The binder covers a surface of NAD kinase from Candidatus Altarchaeales that runs from a largely hydrophobic patch of strands to a more polar group of loops and helices. It is a 64-residue minibinder that makes contact through two helices. All structures and outcomes here are computed predictions, untested by experiment.

Target sequence: MEKKISNVGIVCNPNIVEKEKDFILKVLKQVQNFIKSTNGEILVEHNVYKAIGKFLKCRKCPVKESSIKDMHCDVLLVFGGDGTILHTINAVQDVPVLGINLGKFGFMTDLNKNNASEKLENLFEGNFFIENYDMLNVHDKYNAVNEVVISYKFPARLLDFKIKINKDKNDEVINFSSDGVVVATQTGSTAYSLSLGGPVIHPDANVFVITPMNSFLGNTKPLVVPSDSEIFINIERANEDTFLIIDGKVVEKVNAGDKISVKKSDKAAKFIRFEKTMRCAKIFKI

Starting binder sequence: SEREYLRISARFLLRQYRRGKRRIDNYFAENPDASPEERQAYEELLDYLLDRFEFALQRYRRSQ

Predicted structure:
């Protein structure tokens, strides 16, 4: 209901914070000007605080250091590319993000150096909306924005998979051998799954996709399933070390006989938007 | 170890980038008449895949 932004979190890719210091400082001074009438505060990650905290002293709008997971704010401004945004979303507790692209194209960024001042005015005037994207809950303890992957450390031999798909007490079972398997959300359908021949999924479609990695003779196709399905991945045979990879990050080693559950998460990835964008429409032809 | 997992993560993302690039290059080899707008959209996809790898690589390097 209320769209007033008073507390603002700041995350920046640590490898660009010094290079982009002047731009980040300009944005944060603009933010300070907007929030000082509401007694709001700016929360910054350590690398940002170390680089620019001393330049942002203001009694009415304090700047405080915080880890991403502990940031209690109305919006997170993320300076960086899509990797920085994914890292932030995976760490944050139910806070919408607004990505600021610092010279690279990005699927998840709405701002760049040229439009940042204007869009920040829109943000503080309440002229925005929040988009929610599905996430995967994986192994009952991880959340993924894009995808989960089960794969070897090095491509060496085929894994043998048995995958059970359960919906409304109905089980369907598929078996295949491949270098690995990807389960992707609508958002993730334009990431690794796409490069493996998976379909682009419209963000409003209530489906996920199971995409084999280099299946034998190409006889196994990506399988689209309802997003309210529960997916259970069993590794029946593995000759080498196998890993569970969440949004490109290895989180666990997995073994033959292990059962990995994948389902829609109760958490959603939240983005600040200023206009509806059909990103999937740009790239569905590969 | 955490550092080993960061290294493996970066390698997976590099393979993802390389596979995406190969697939996009093949598409344009088969579709030489693709519009400049279509070419730009796939360049944005490649930049996205590359950025994910670069982020993971930076995390690995900083873990030393």
């Amino acid at each position: 209901m209320e769209k007033k932004i008073s507390n603002v979190g700041i995350v920046c890719n640590p490898n660009i914070v010094e290079k982009e210091k002047d731009f980040i400082l300009k944005v944060l001074k603009q933010v300070q000007n907007f929030i000082k009438s509401t007694n709001g505060e700016i929360l910054v990650e350590h690398n940002v605080y170390k680089a620019i905290g001393k330049f942002l002293k203001c009694r009415k709008c304090p700047v405080k250091e915080s880890s991403i997971k502990d940031m209690h704010c109305d919006v997170l401004l993320v300076f960086g590319g899509d990797g920085t945004i994914l890292h932030t979303i995976n760490a944050v507790q139910d806070v919408p993000v607004l990505g600021i692209n610092l010279g690279k194209f990005g699927f998840m960024t709405d701002l760049n150096k040229n439009n940042a001042s204007e869009k920040l005015e829109n943000l503080f005037e309440g002229n925005f909306f929040i988009e929610n994207y599905d996430m995967l809950n994986v192994h009952d303890k991880y959340n993924a924005v894009n995808e989960v992957v089960i794969s070897y450390k090095f491509p060496a031999r085929l894994l043998d998979f048995k995958i059970k798909i359960n919906k409304d007490k109905n089980d369907e079972v598929i078996n295949f051998s491949s270098d690995g398997v990807v389960v992707a959300t609508q958002t993730g359908s334009t990431a690794y799954s796409l490069s493996l021949g998976g379909p682009v999924i419209h963000p409003d479609a209530n489906v996920f996709v199971i995409t084999p990695m280099n299946s034998f003779l190409g006889n196994t196709k990506p399988l689209v399933v309802p997003s309210d399905s529960e997916i259970f991945i069993n590794i029946e045979r593995a000759n080498e070390d196998t890993f569970l990879i969440i949004d490109g990050k290895v989180v666990e080693k997995v073994n033959a006989g292990d059962k990995i559950s994948v389902k829609k998460s109760d958490k959603a990835a939240k983005f600040i938007r200023f206009e509806k964008t059909m990103r999937c429409a740009k790239i569905f032809k590969i | 170890s955490e550092r080993e997992y960061l290294r493996i993560s970066a390698r997976f993302l590099l393979r993802q980038y390389r596979r995406g690039k190969r697939r996009i290059d093949n598409y344009f080899a088969e579709n030489p008449d693709a519009s400049p707008e279509e070419r730009q959209a796939y360049e944005e996809l490649l930049d996205y895949l590359l950025d994910r790898f670069e982020f993971a690589l930076q995390r690995y390097r900083r873990s030393q």

## Variant 1: R11I, I24S, F55L

On binder helix 1, Arg11 rests against target Phe154 and Ile24 against Ile286; on helix 2, Phe55 covers target Gly83, Thr84 and His87. Together, the mutations are predicted to compromise affinity. No reliable binding pose emerges. Smaller side chains may weaken the packing, but no single mutation can be blamed.

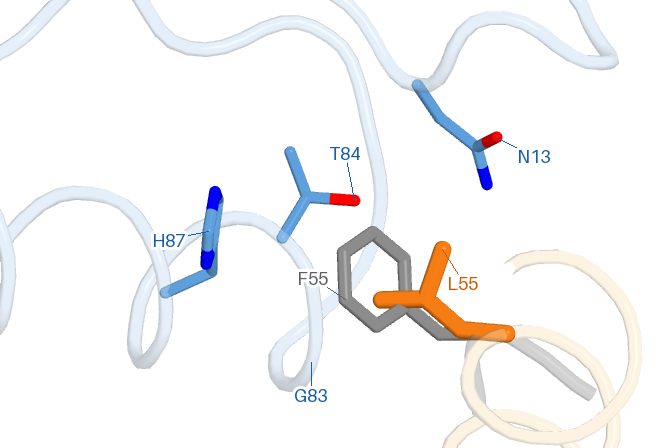
F55L near target Asn13, Gly83, Thr84 and His87, with the old side chain gray, the new one orange and target residues blue. Only one of the repeated predictions is pictured each time, with dashes for its possible hydrogen bonds; only those that persist from model to model count as bonds in the text.

## Variant 2: F12T

Phe12, midway along helix 1, packs against target Ile245. Compared with the starting design, F12T is predicted to leave a far poorer binder. The binder has no dependable placement, probably because threonine is too short and polar to fill this hydrophobic site.

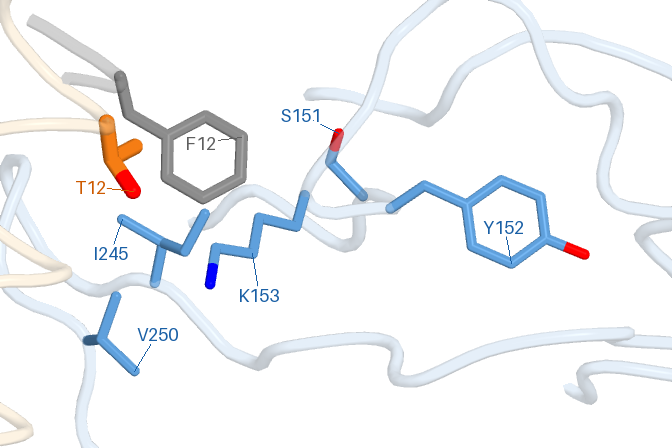
F12T with target Ser151, Tyr152, Lys153, Ile245 and Val250.

## Variant 3: E54A

Glu54 on helix 2 forms a salt bridge with target Lys104. Once E54A is introduced, the modeled interaction persists at about the same strength. Ala54 makes no lasting contact, suggesting that the bridge adds little, as is common for ion pairs exposed to water. The mutation is not kept.

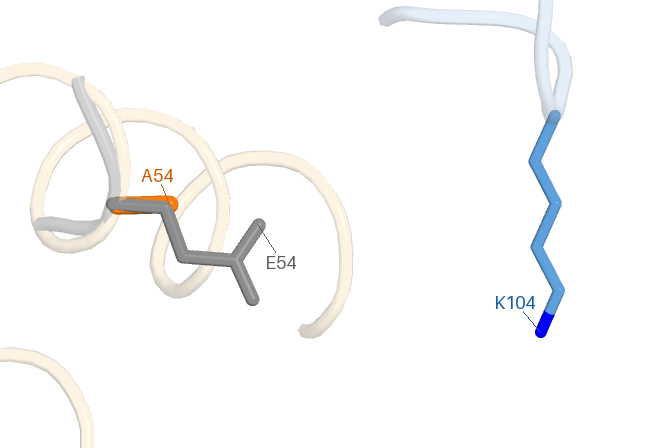
E54A with target Lys104.

## Variant 4: R7Q, R11K

On helix 1, Arg7 has no consistent partner, while Arg11 lies against target Phe154. This variant roughly ties with the starting design on predicted affinity and is set aside. Gln7 stays free and Lys11 still meets Phe154, presumably because lysine offers a similar aliphatic stem.

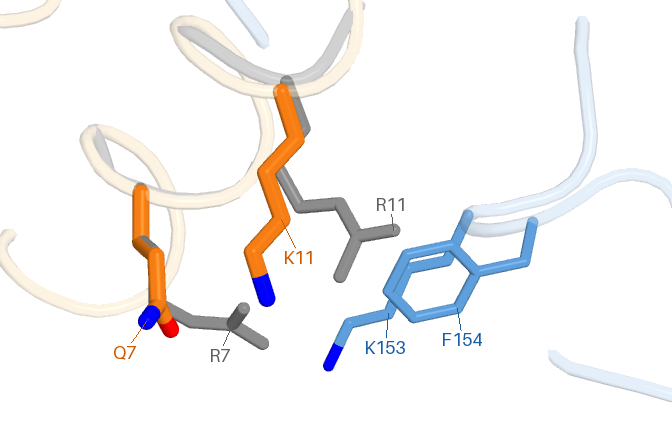
R11K and R7Q with target Lys153 and Phe154.

## Variant 5: R11Q

This mutation removes the charge from binder Arg11, beside target Phe154. The binder is predicted to end up binding about as well as before. Gln11 preserves the contact, so the charge appears dispensable. The starting design stays in place.

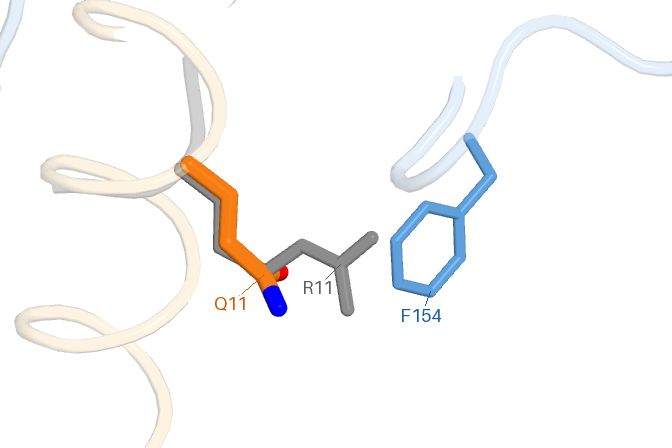
R11Q with target Phe154.

## Variant 6: I8K, R19Y, A41Y

Binder Ile8 nestles among target Lys153, Phe243 and Val250. Binder Arg19 touches target Ser195 and Leu196 and hydrogen-bonds to Asn214, while Ala41 on helix 2 meets target Lys282. When the mutations are modeled, the complex is greatly destabilized. No credible pose remains. Placing a charge in Ile8's hydrophobic site, beside a target lysine, is a plausible cause, though either bulky tyrosine could contribute.

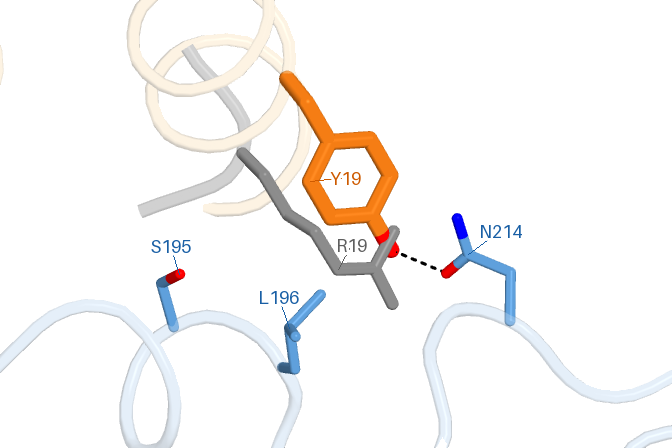
R19Y with target Ser195, Leu196 and Asn214.

## Variant 7: L45E

Leu45 on helix 2 leans on target Phe107. The L45E mutation lowers predicted affinity. The binder's placement becomes uncertain, likely because burying a carboxylate against an aromatic ring strips away its water without supplying a polar partner.

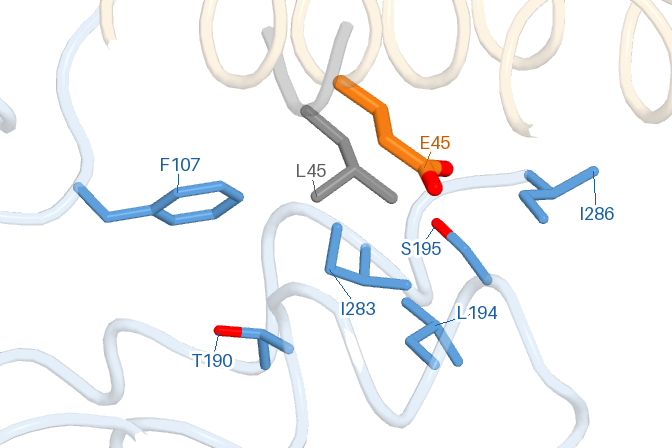
L45E with target Phe107, Thr190, Leu194, Ser195, Ile283 and Ile286.

## Variant 8: F12L, R52E

Binder Phe12 contacts target Ile245. Arg52 on helix 2 touches target Leu86, pairs with Glu147 and hydrogen-bonds to the Asp247 backbone. Against the starting design, these mutations are predicted to leave a far poorer binder. No trustworthy pose is found. Glu52 would probably repel target Glu147, and leucine may underfill the Phe12 site, but the effects cannot be separated.

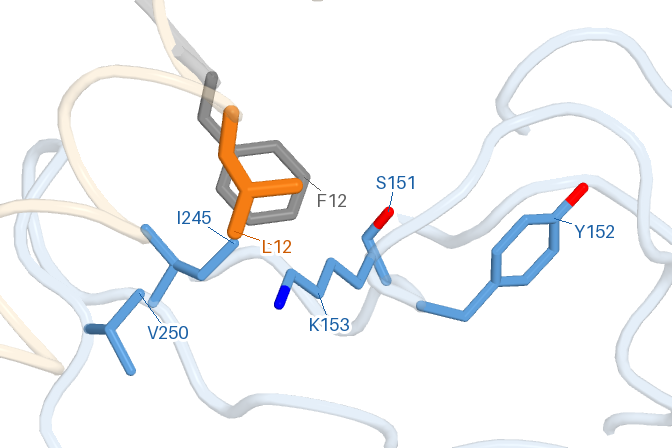
F12L with target Ser151, Tyr152, Lys153, Ile245 and Val250.

## Variant 9: L45V, Y48H, Q58G

Along helix 2, Leu45 touches target Phe107; Tyr48 lies against target Asp82, Phe107 and Ala191 and hydrogen-bonds to Asn146; and Gln58 hydrogen-bonds to target Asn13 and Asn15. Once the mutations are introduced, the predicted interaction strengthens, making this the best design so far.

Val45 retains target Phe107 and adds Leu194, His48 trades the Asn146 hydrogen bond for one to Asp82, and Gly58 only grazes Asn15. Binder Arg23, Ile24 and Tyr27 lose contacts with the target's C-terminal end. The gain may reflect a better fit at positions 45 and 48, although neither is tested alone.

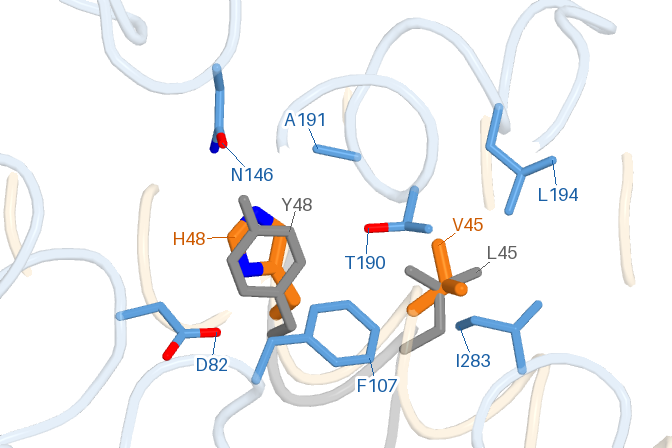
Y48H and L45V with target Asp82, Phe107, Asn146, Thr190, Ala191, Leu194 and Ile283.

## Variant 10: Q16M

Gln16 on helix 1 sits against target Tyr192. Against the best design so far, the Q16M variant wins on predicted affinity and is carried forward. Met16 has the same partner, so the gain probably comes from a nonpolar, polarizable side chain suiting the aromatic ring better than an amide does.

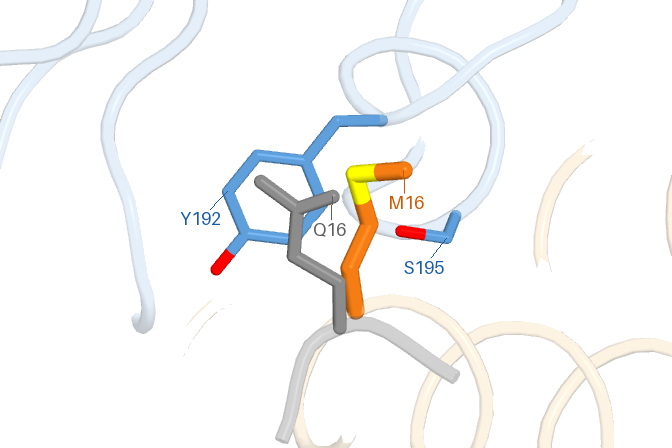
Q16M with target Tyr192 and Ser195.

## Variant 11: L13N

Leu13 on helix 1 rests on target Gly248. With L13N, the binder is predicted to end up binding better, and the mutation is kept. Binder Asn13 hydrogen-bonds to target Tyr192 and the Gly248 backbone, likely satisfying polar groups that leucine cannot. Among other shifts, binder His48 gains a hydrogen bond to target Asn146, while binder Glu44 loses a salt bridge to target Lys282.

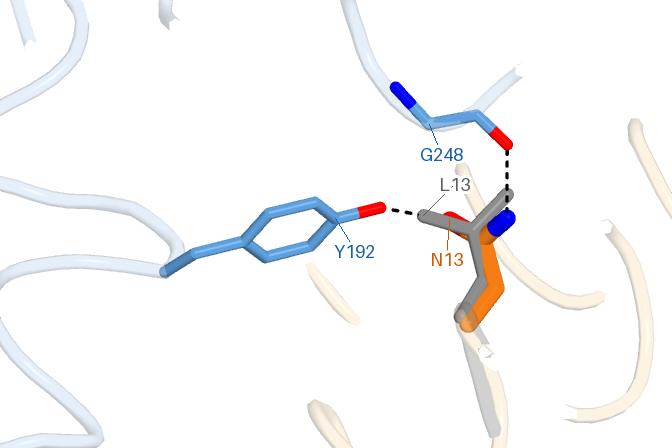
L13N with target Tyr192 and Gly248.

## Variant 12: R11K

Binder Arg11 still lies against target Phe154. When R11K is modeled alone, the complex's stability is essentially unaffected, and arginine stays. Lys11 keeps the contact, again suggesting a tolerant position. The bond from binder His48 to target Asn146 disappears at no evident cost.

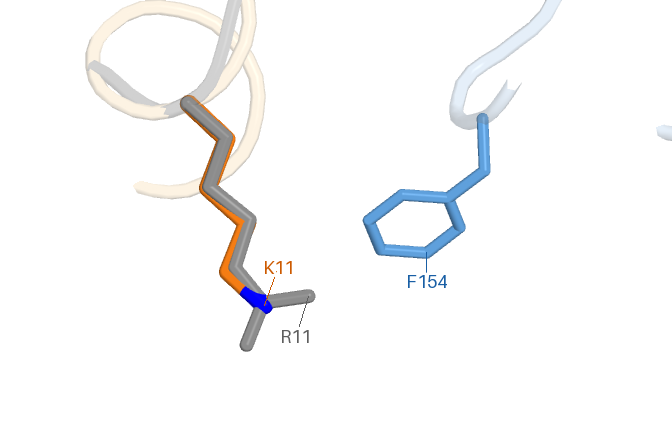
R11K with target Phe154.

## Variant 13: Y42H, R59E

On helix 2, Tyr42 touches target Ile286, and Arg59 lies against the similarly charged target Lys249. The mutations boost predicted affinity, and both are carried forward. His42 has no persistent contact, whereas Glu59 forms a salt bridge with Lys249. Relief of repulsion is the likeliest explanation, though Y42H may contribute.

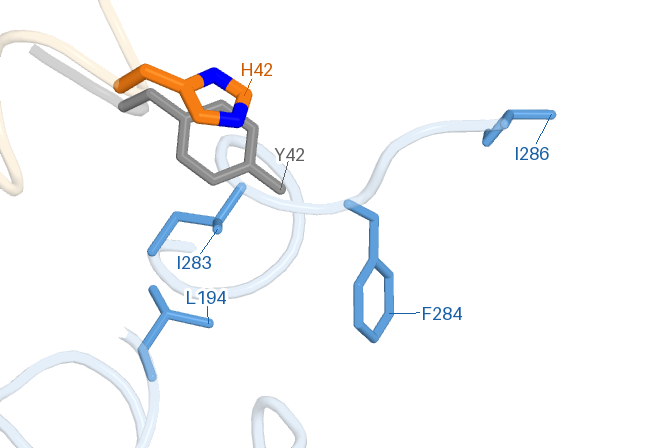
Y42H with target Leu194, Ile283, Phe284 and Ile286.

## Variant 14: R52P, E54Q

Binder Arg52 now engages target Tyr192 as well as Leu86, Glu147 and Asp247, and the backbone of binder Glu54 hydrogen-bonds to target Asn15. Against the best design so far, the pair is predicted to leave a poorer binder. Gln54 keeps its backbone bond, but Pro52 merely brushes target Gly83 and Tyr192. The loss probably stems from proline, which removes arginine's polar network and can distort a helix.

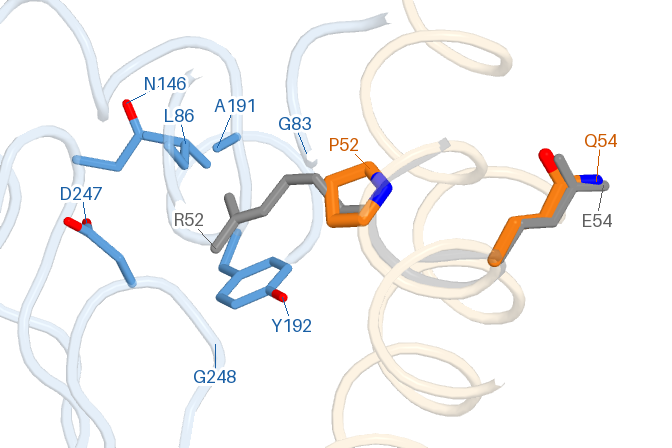
R52P and E54Q with target Gly83, Leu86, Asn146, Ala191, Tyr192, Asp247 and Gly248.

## Variant 15: Y5I

Tyr5, early in helix 1, spans target Phe243, Val250, Val251 and Glu252 and hydrogen-bonds to the Lys253 backbone. Once Y5I is introduced, the predicted interaction persists at similar strength, and the mutation is not adopted. Ile5 touches only Val250, and binder Glu59 loses its salt bridge. New contacts, including binder Met16 with target Leu196, may compensate.

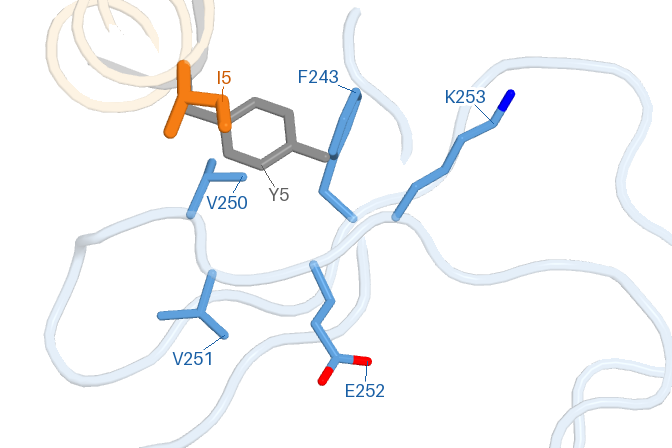
Y5I with target Phe243, Val250, Val251, Glu252 and Lys253.

## Variant 16: R7H, E38P, R62K

Binder Arg7 sits near the like charge of target Lys153. On helix 2, Glu38 skims target Lys285, while Arg62 rests on target Pro14 and hydrogen-bonds to Asn15. Against the best design so far, this variant loses on predicted affinity.

His7 has no stable partner, Pro38 meets target Lys285 and Ile286, and Lys62 only grazes target Pro14 and Asn47. Losing the Arg62 hydrogen bond, along with neighboring contacts from binder Phe55 and Glu59, may outweigh the gains, but no mutation is isolated.

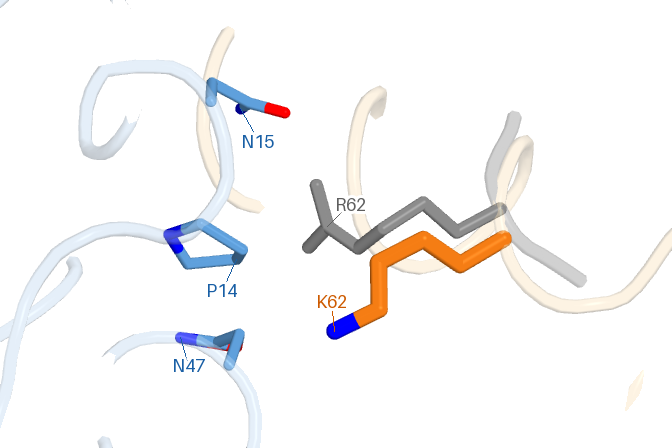
R62K with target Pro14, Asn15 and Asn47.

## The final design

The best design overall is variant 13, which carries L13N, Q16M, Y42H, L45V, Y48H, Q58G and R59E. It is predicted to bind far better than the start, with a confidently modeled interface.

Final binder sequence: SEREYLRISARFNLRMYRRGKRRIDNYFAENPDASPEERQAHEEVLDHLLDRFEFALGEYRRSQ

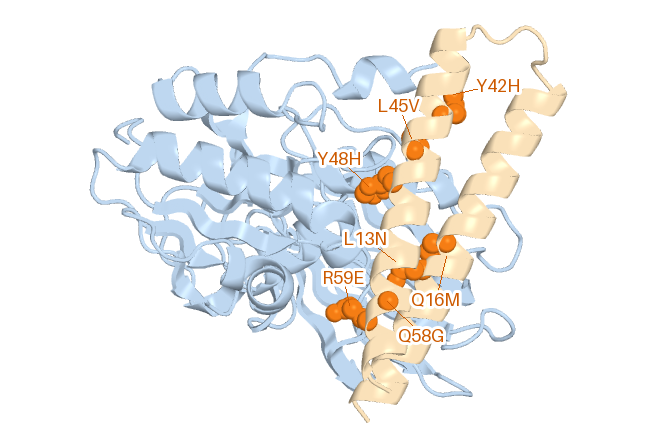
The final complex, with the target pale blue, the binder pale orange and side chains that differ from the start as orange spheres.

## What the target wants

On helix 1, the predictions favor a large hydrophobic residue at position 12, where phenylalanine meets target Val149, Tyr192 and Ile245, and probably a nonpolar one at position 8. Single mutations support a small hydrogen-bonding side chain at 13 and methionine at 16, both facing target Tyr192.

On helix 2, the evidence comes mostly from combined mutations. It favors a nonpolar residue at 45, histidine at 48 beside target Asp82, arginine at 52 opposite target Glu147, and an acidic residue at 59 near target Lys249. Binder Phe55 and Arg62 also seem worth retaining.

Binder position 5 tolerates isoleucine, 11 lysine or glutamine, and 54 alanine, so a visible contact need not be an important one. The predictions argue against shrinking Phe12 or placing an acid at 45 and, less directly, against lysine at 8 and glutamate or proline at 52.